How does a protein grip a surface where greasy side chains lie among acids and hydrogen-bonding groups? That is the problem posed by this largely helical site on an ArdB family antirestriction protein from Yersinia. Our binder is a nanobody, numbered sequentially rather than by an antibody scheme. Every structure and binding effect here is computed, and none is measured.

Here is the target: MTNLANNIQTASTVTAIKVPNYQRMDIFPLLFGARHIKGEALIYGHMRKFCTAYNGGHWVIFRLSNGGAYLRPDMETARMGVTSNYFDAEISGDAAGIIVTLYALNVLMWEASGNDNEVLLQRLTNNYDWLKDYASEHSERGFIYRAID

And here is the starting nanobody: QVQLQESGGGLVQAGGSLRLSCAASGRSLSNYIAGWFRKAPGKEREFVAAISRRGGSTYYADSVKGRFAFSRDNAKNTVYLQMNSLKPEDTAVYYCVASLVMPLRDLDESNVEYWGQGTQVTVSS

Co-folded model of the target and the binder:
Amino acid sequence: MTNLANNIQTASTVTAIKVPNYQRMDIFPLLFGARHIKGEALIYGHMRKFCTAYNGGHWVIFRLSNGGAYLRPDMETARMGVTSNYFDAEISGDAAGIIVTLYALNVLMWEASGNDNEVLLQRLTNNYDWLKDYASEHSERGFIYRAID
Amino acid sequence: QVQLQESGGGLVQAGGSLRLSCAASGRSLSNYIAGWFRKAPGKEREFVAAISRRGGSTYYADSVKGRFAFSRDNAKNTVYLQMNSLKPEDTAVYYCVASLVMPLRDLDESNVEYWGQGTQVTVSS
Repeated sequence: MTNLANNIQTASTVTAIKVPNYQRMDIFPLLFGARHIKGEALIYGHMRKFCTAYNGGHWVIFRLSNGGAYLRPDMETARMGVTSNYFDAEISGDAAGIIVTLYALNVLMWEASGNDNEVLLQRLTNNYDWLKDYASEHSERGFIYRAID
Repeated sequence: QVQLQESGGGLVQAGGSLRLSCAASGRSLSNYIAGWFRKAPGKEREFVAAISRRGGSTYYADSVKGRFAFSRDNAKNTVYLQMNSLKPEDTAVYYCVASLVMPLRDLDESNVEYWGQGTQVTVSS
């Protein structure tokens, strides 16, 4: 008997695959375009802003089956605070990485729009929407949406 | 630069319907969330509705929820506000907006990037 739940899950699921370090140079421009140096710095900057315990370290890159990508800090959990929307919670490092990647993308979207760079804006909005689609299926979606809300 | 132009306003009797349109030029509206604000005489400009970039999510002010329906057609670079069961209290100038704010419900005057010219809606009793 075919498992209907497995068929439904396969049809709608966005998956993430870890990107080895030697492919890092391919993913950052795909995620942030020509602004990838600033994009990476924005990820780390938001992590420092939102997580007082964060003190650097290695970040892992994930590629999404829908075309997106995000970075994950090497932390099992992170206490994340976003004062502007009253978010304060202990979440996984994976959820923290998704959150700060979305914030970095949004900052660059405002920049690209202000500079009339429609090509970059389109790339950034695609990546934002693809990552948010992945986040909508995440076990911590409630925390992620509250943090970016 | 995105240039936004509203149309479809006018005079309608209470209980009636109007459909507002907002066409964008200059750049694609598809990379922006879109929204509507309104300004009634003697009142502050207020949020009416917001719609996501791909049109899959909408958010409405409580005063219009269930009566107004927001949609977009990115191929035509246009958004629409279907206004049903109109009341005299809906009388206002309606402004189309575009923004890059992350959650739809956070759309407010401070984070609007582009404003339309406005279109008058008048609901008579």

Each round makes one change to the working design, the best so far.

We begin in CDR1 with asparagine 31 to valine, which is flagged for a large predicted loss of affinity. The asparagine hydrogen-bonds to the target's Gln122 and Thr125. Valine still touches target Leu121 and Thr125 but cannot make those bonds, a likely reason for the loss. The backbone bond from binder Ser28 to target Glu118 also disappears. We keep asparagine.

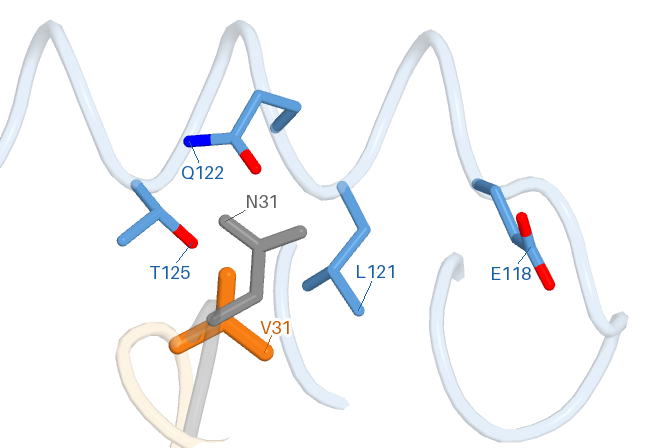
Asparagine 31 to valine, with the old side chain gray, the new one orange, and target Glu118, Leu121, Gln122 and Thr125 blue. The close-ups each come from a single predicted structure, whose polar contacts are dashed; the text follows the consensus of the predictions, so the two can differ.

Next, in CDR3, comes proline 103 to tryptophan. By the model's reckoning, this is a stronger binder than the working design. Proline touches only the target's Asp149, while tryptophan also reaches Lys132, Tyr145 and Ile148 and hydrogen-bonds to the Ile148 backbone. Covering more surface probably helps, and we carry the change forward.

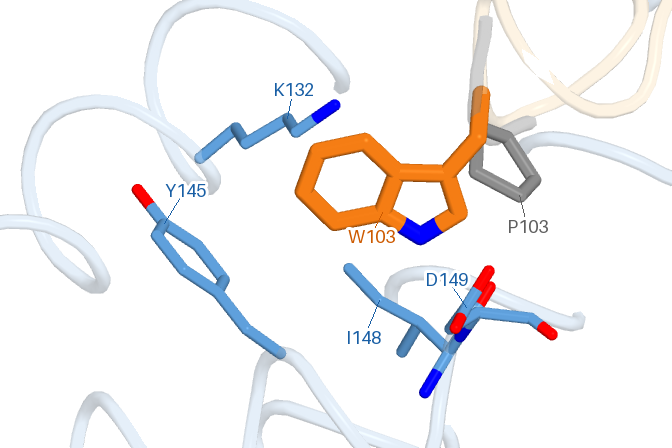
Proline 103 to tryptophan, with target Lys132, Tyr145, Ile148 and Asp149.

Also in CDR3, take glutamate 113 to aspartate. According to the prediction, the binder becomes much worse at holding the target. Both acids rest against target Trp110 and hydrogen-bond to target Ser113, so the contacts don't explain why the shorter one suffers. Glutamate stays.

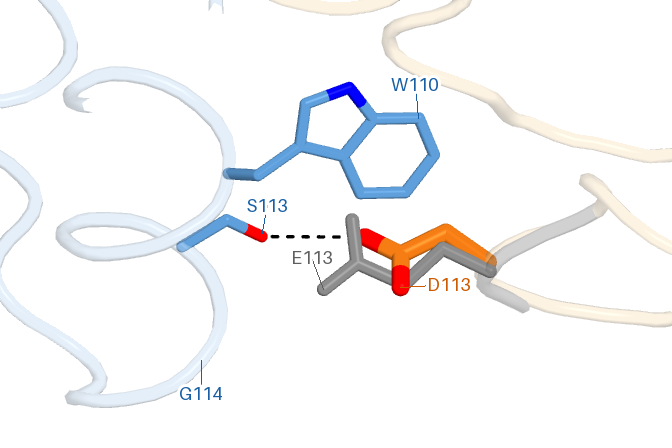
Glutamate 113 to aspartate, with target Trp110, Ser113 and Gly114.

Arginine 27 to histidine, in CDR1, registers as a possible tie in predicted affinity. The salt bridge to the target's Asp116 becomes a hydrogen bond, and a bond to its Ser113 backbone goes. Packing against Asp116 and Glu118 survives, so the charge seems dispensable. Without a gain, we keep arginine.

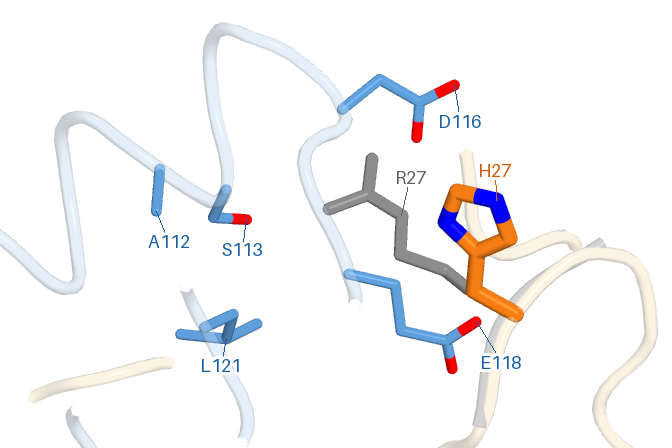
Arginine 27 to histidine, near target Ser113, Asp116 and Glu118.

In CDR2 we have arginine 54 to glutamate, which the model reckons a weaker binder. Arginine lies against the target's Asp129 and forms a salt bridge with Asp133. Glutamate gives up that bridge and brings a negative charge near Asp129, presumably turning attraction into repulsion. We set it aside.

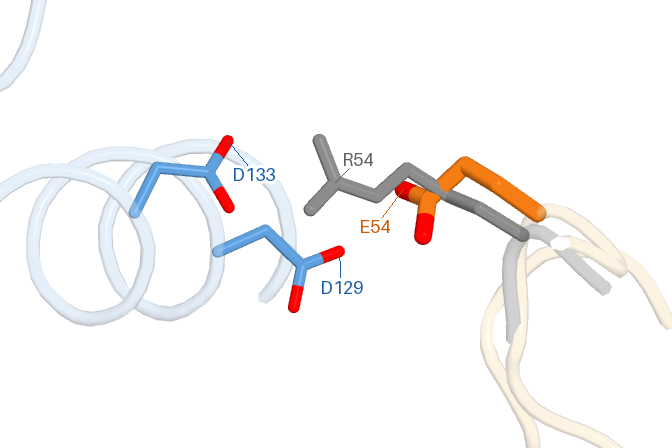
Arginine 54 to glutamate, with target Asp129 and Asp133.

Now glutamate 113 to isoleucine, which the prediction says improves the binder's hold. Isoleucine loses the hydrogen bond to target Ser113 but stays against Trp110. A hydrocarbon may suit that indole ring better than an acid, which is costly to shield from water. Isoleucine joins the working design.

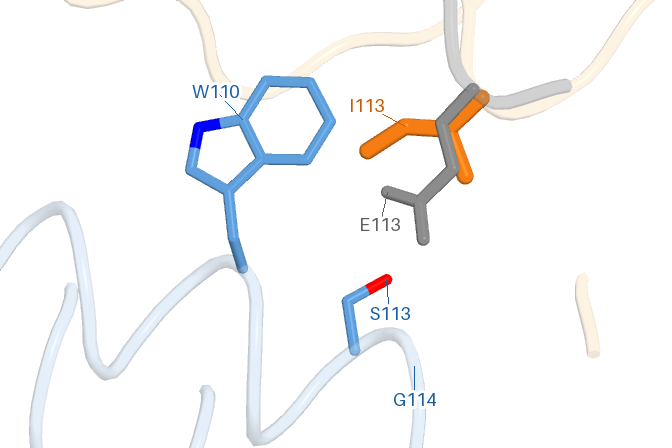
Glutamate 113 to isoleucine, with target Trp110, Ser113 and Gly114.

At the same position, isoleucine 113 to arginine is flagged as making little difference to predicted affinity. Arginine keeps the contact with target Trp110 and adds hydrogen bonds to target Ser113, side chain and backbone. Perhaps these just repay the cost of partly burying a charge. We stay with isoleucine.

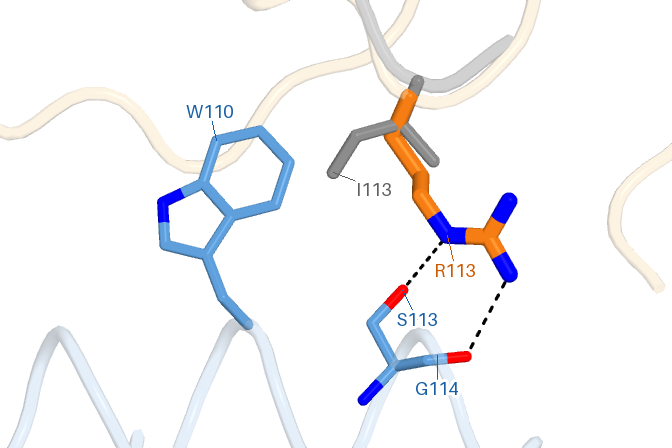
Isoleucine 113 to arginine, with target Trp110, Ser113 and Gly114.

Consider leucine 100 to phenylalanine, in CDR3. By the model's estimate, this variant binds far more weakly. Leucine nestles among the target's Met109, Trp110 and Leu121, with its backbone bonded to Asn106 and Trp110. Phenylalanine keeps those neighbors and reaches Ser113, but the bond to Trp110 goes, suggesting that the ring displaces the backbone. Leucine stays.

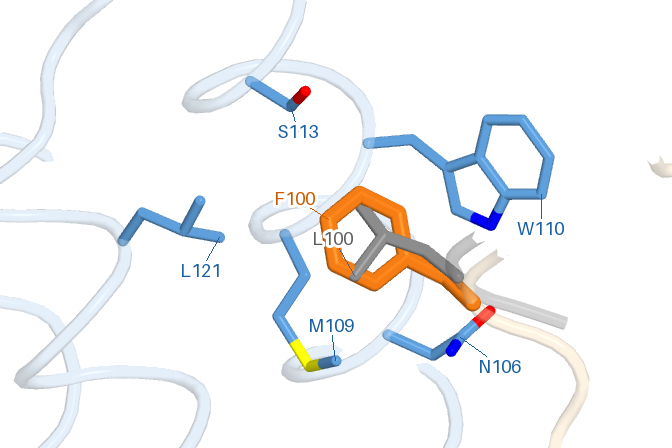
Leucine 100 to phenylalanine, among target Asn106, Met109, Trp110, Ser113 and Leu121.

Back in CDR2, arginine 54 to leucine is predicted to loosen the binder's hold. Leucine only grazes the target's Asp129 and has no bridge to Asp133. It brings no repelling charge, so arginine's attraction seems valuable in itself, and we retain it.

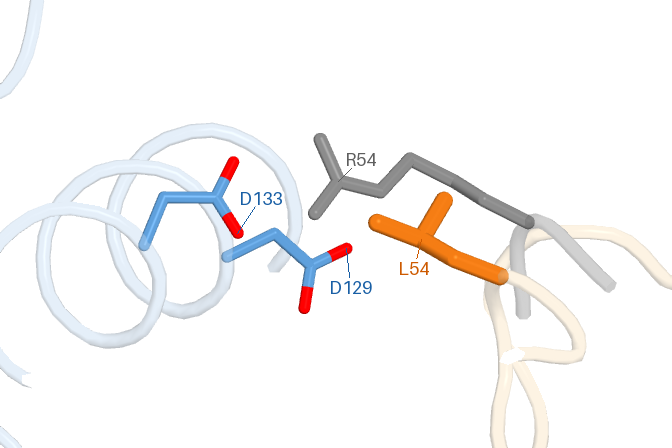
Arginine 54 to leucine, with target Asp129 and Asp133.

Next door, arginine 53 to valine is flagged for a large drop in computed affinity. Arginine lies along the target's Thr125 and pairs with Asp129, which short, uncharged valine scarcely reaches. Binder Asn31 also loses its hydrogen bond to Thr125, so the damage may spread beyond the salt bridge. We keep arginine.

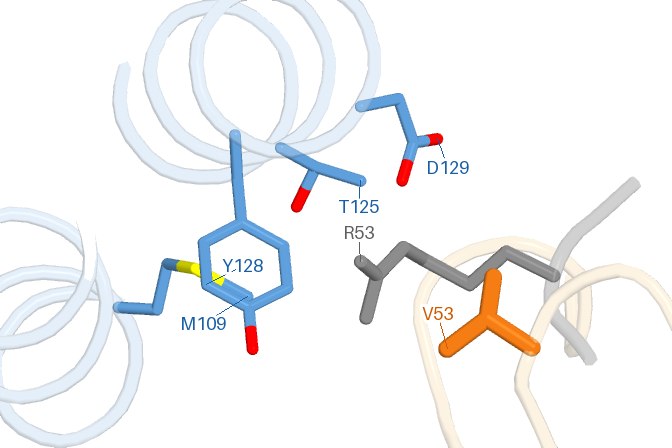
Arginine 53 to valine, with target Met109, Thr125, Tyr128 and Asp129.

What about arginine 53 to tyrosine? The model rates it a much weaker binder than the working design. The ring spreads across the target's Met109, Thr125, Tyr128 and Asp129, and binder Arg54 takes over the salt bridge to Asp129. But Asn31 again loses its bond to Thr125. Broader packing apparently cannot replace the original polar network, so arginine remains.

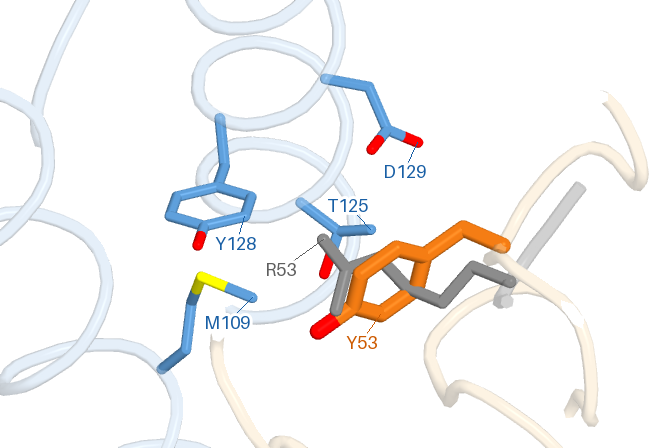
Arginine 53 to tyrosine, with target Met109, Thr125, Tyr128 and Asp129.

We return to CDR3 for tryptophan 103 to leucine. According to the prediction, the binder now holds the target better. In the current working design, tryptophan is modelled touching only the target's Asp149. Leucine reaches Tyr145 and Ile148 as well, and the backbone of binder Met102 gains hydrogen bonds to target Tyr128 and Lys132. The smaller side chain may let the loop settle closer. We adopt it.

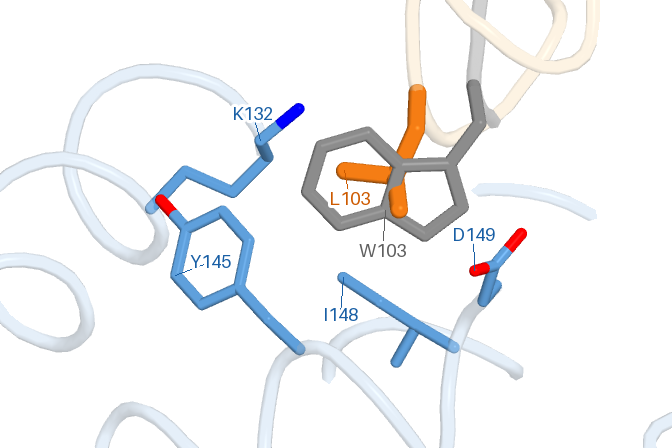
Tryptophan 103 to leucine, with target Lys132, Tyr145, Ile148 and Asp149.

Further along that loop, aspartate 106 to tyrosine comes up as a predicted affinity loss. The aspartate sits against the target's Asp149, like charge beside like charge, and tyrosine offers a hydrogen bond instead. You might expect that to help, so the contacts leave this result unexplained. Aspartate stays.

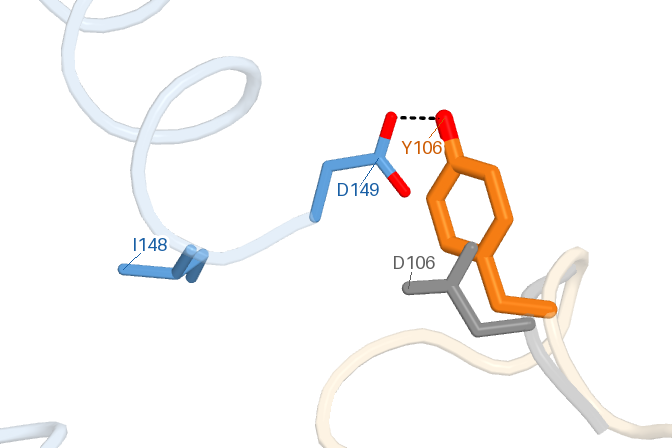
Aspartate 106 to tyrosine, with target Ile148 and Asp149.

This round repeats arginine 54 to leucine on the updated working design, and the model reckons it a far weaker binder. Arginine's contacts with target Asp129 and Asp133 vanish, and leucine finds no lasting partner. Binder Met102 also loses its bond to target Tyr128, and binder Leu103 leaves target Tyr145, which may explain the heavier penalty. We keep arginine.

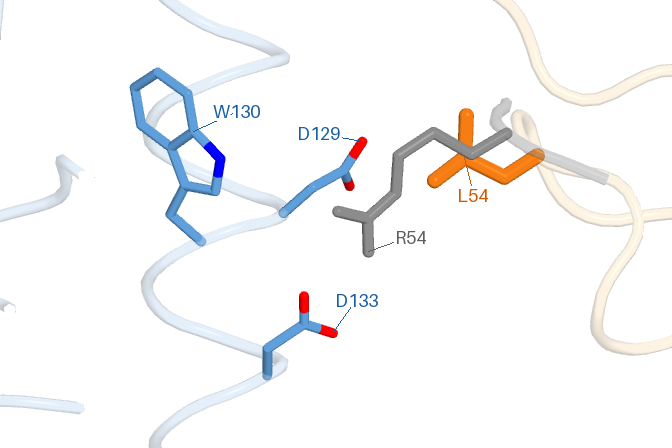
Arginine 54 to leucine, with target Asp129, Trp130 and Asp133.

Serine 99 to methionine, in CDR3, makes for a poorer predicted hold. Serine just brushes the target's Trp110, while methionine makes no consistent contact, and binder Arg54 stops packing against target Asp129. The extra bulk may shift the loops, though the cause is unclear. Serine stays.

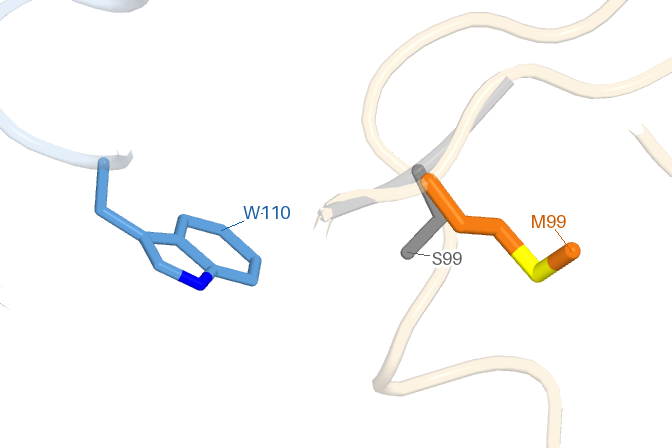
Serine 99 to methionine, with target Trp110.

In CDR1, asparagine 31 to tyrosine is flagged for a loss in modelled affinity. Tyrosine still touches the target's Leu121 and Gln122, but trades hydrogen bonds with Gln122 and Thr125 for bonding to Glu118. As with valine, binder Ser28 loses its backbone bond to Glu118. Compact, polar asparagine seems the better fit, and it remains.

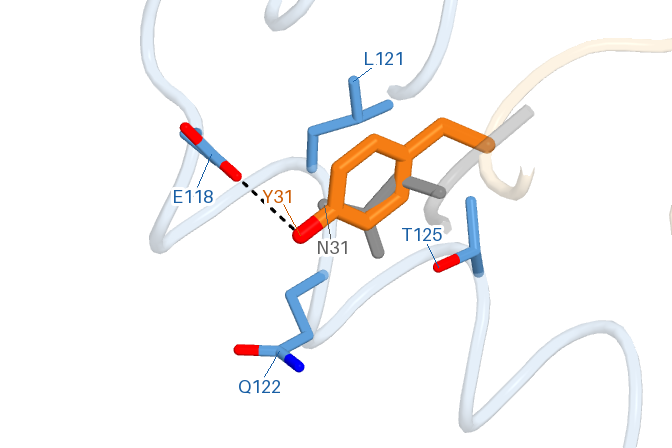
Asparagine 31 to tyrosine, with target Glu118, Leu121, Gln122 and Thr125.

So the best design carries glutamate 113 to isoleucine and, by way of tryptophan, proline 103 to leucine. It is predicted to bind far better than the start, with a confidently modelled interface.

Here is its sequence: QVQLQESGGGLVQAGGSLRLSCAASGRSLSNYIAGWFRKAPGKEREFVAAISRRGGSTYYADSVKGRFAFSRDNAKNTVYLQMNSLKPEDTAVYYCVASLVMLLRDLDESNVIYWGQGTQVTVSS

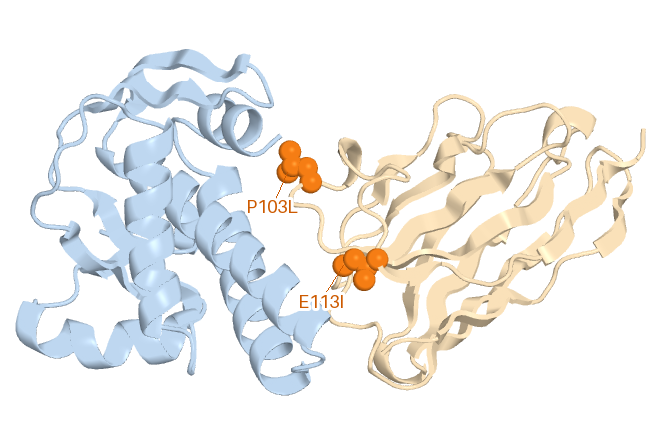
The final complex, with the target pale blue, the binder pale orange, and the changed side chains, Leu103 and Ile113, as orange spheres.

What, then, does this target want? In CDR3, the predictions favor moderately sized hydrophobic side chains. Binder Leu100 sits among target Met109, Trp110 and Leu121, binder Leu103 against target Tyr145 and Ile148, and binder Ile113 against target Trp110, where arginine does about as well. The binder's Tyr32, Met102 and Arg105 also contact the target, but go untested.

Elsewhere the predictions favor polar partners: binder Arg53 and Arg54 facing target Asp129 and Asp133, and binder Asn31 bonding to target Gln122 and Thr125. Binder position 27 accepts arginine or histidine. They argue against giving up either CDR2 arginine, placing valine at 31 or aspartate at 113, and adding bulk at 31, 99, 100 or 106.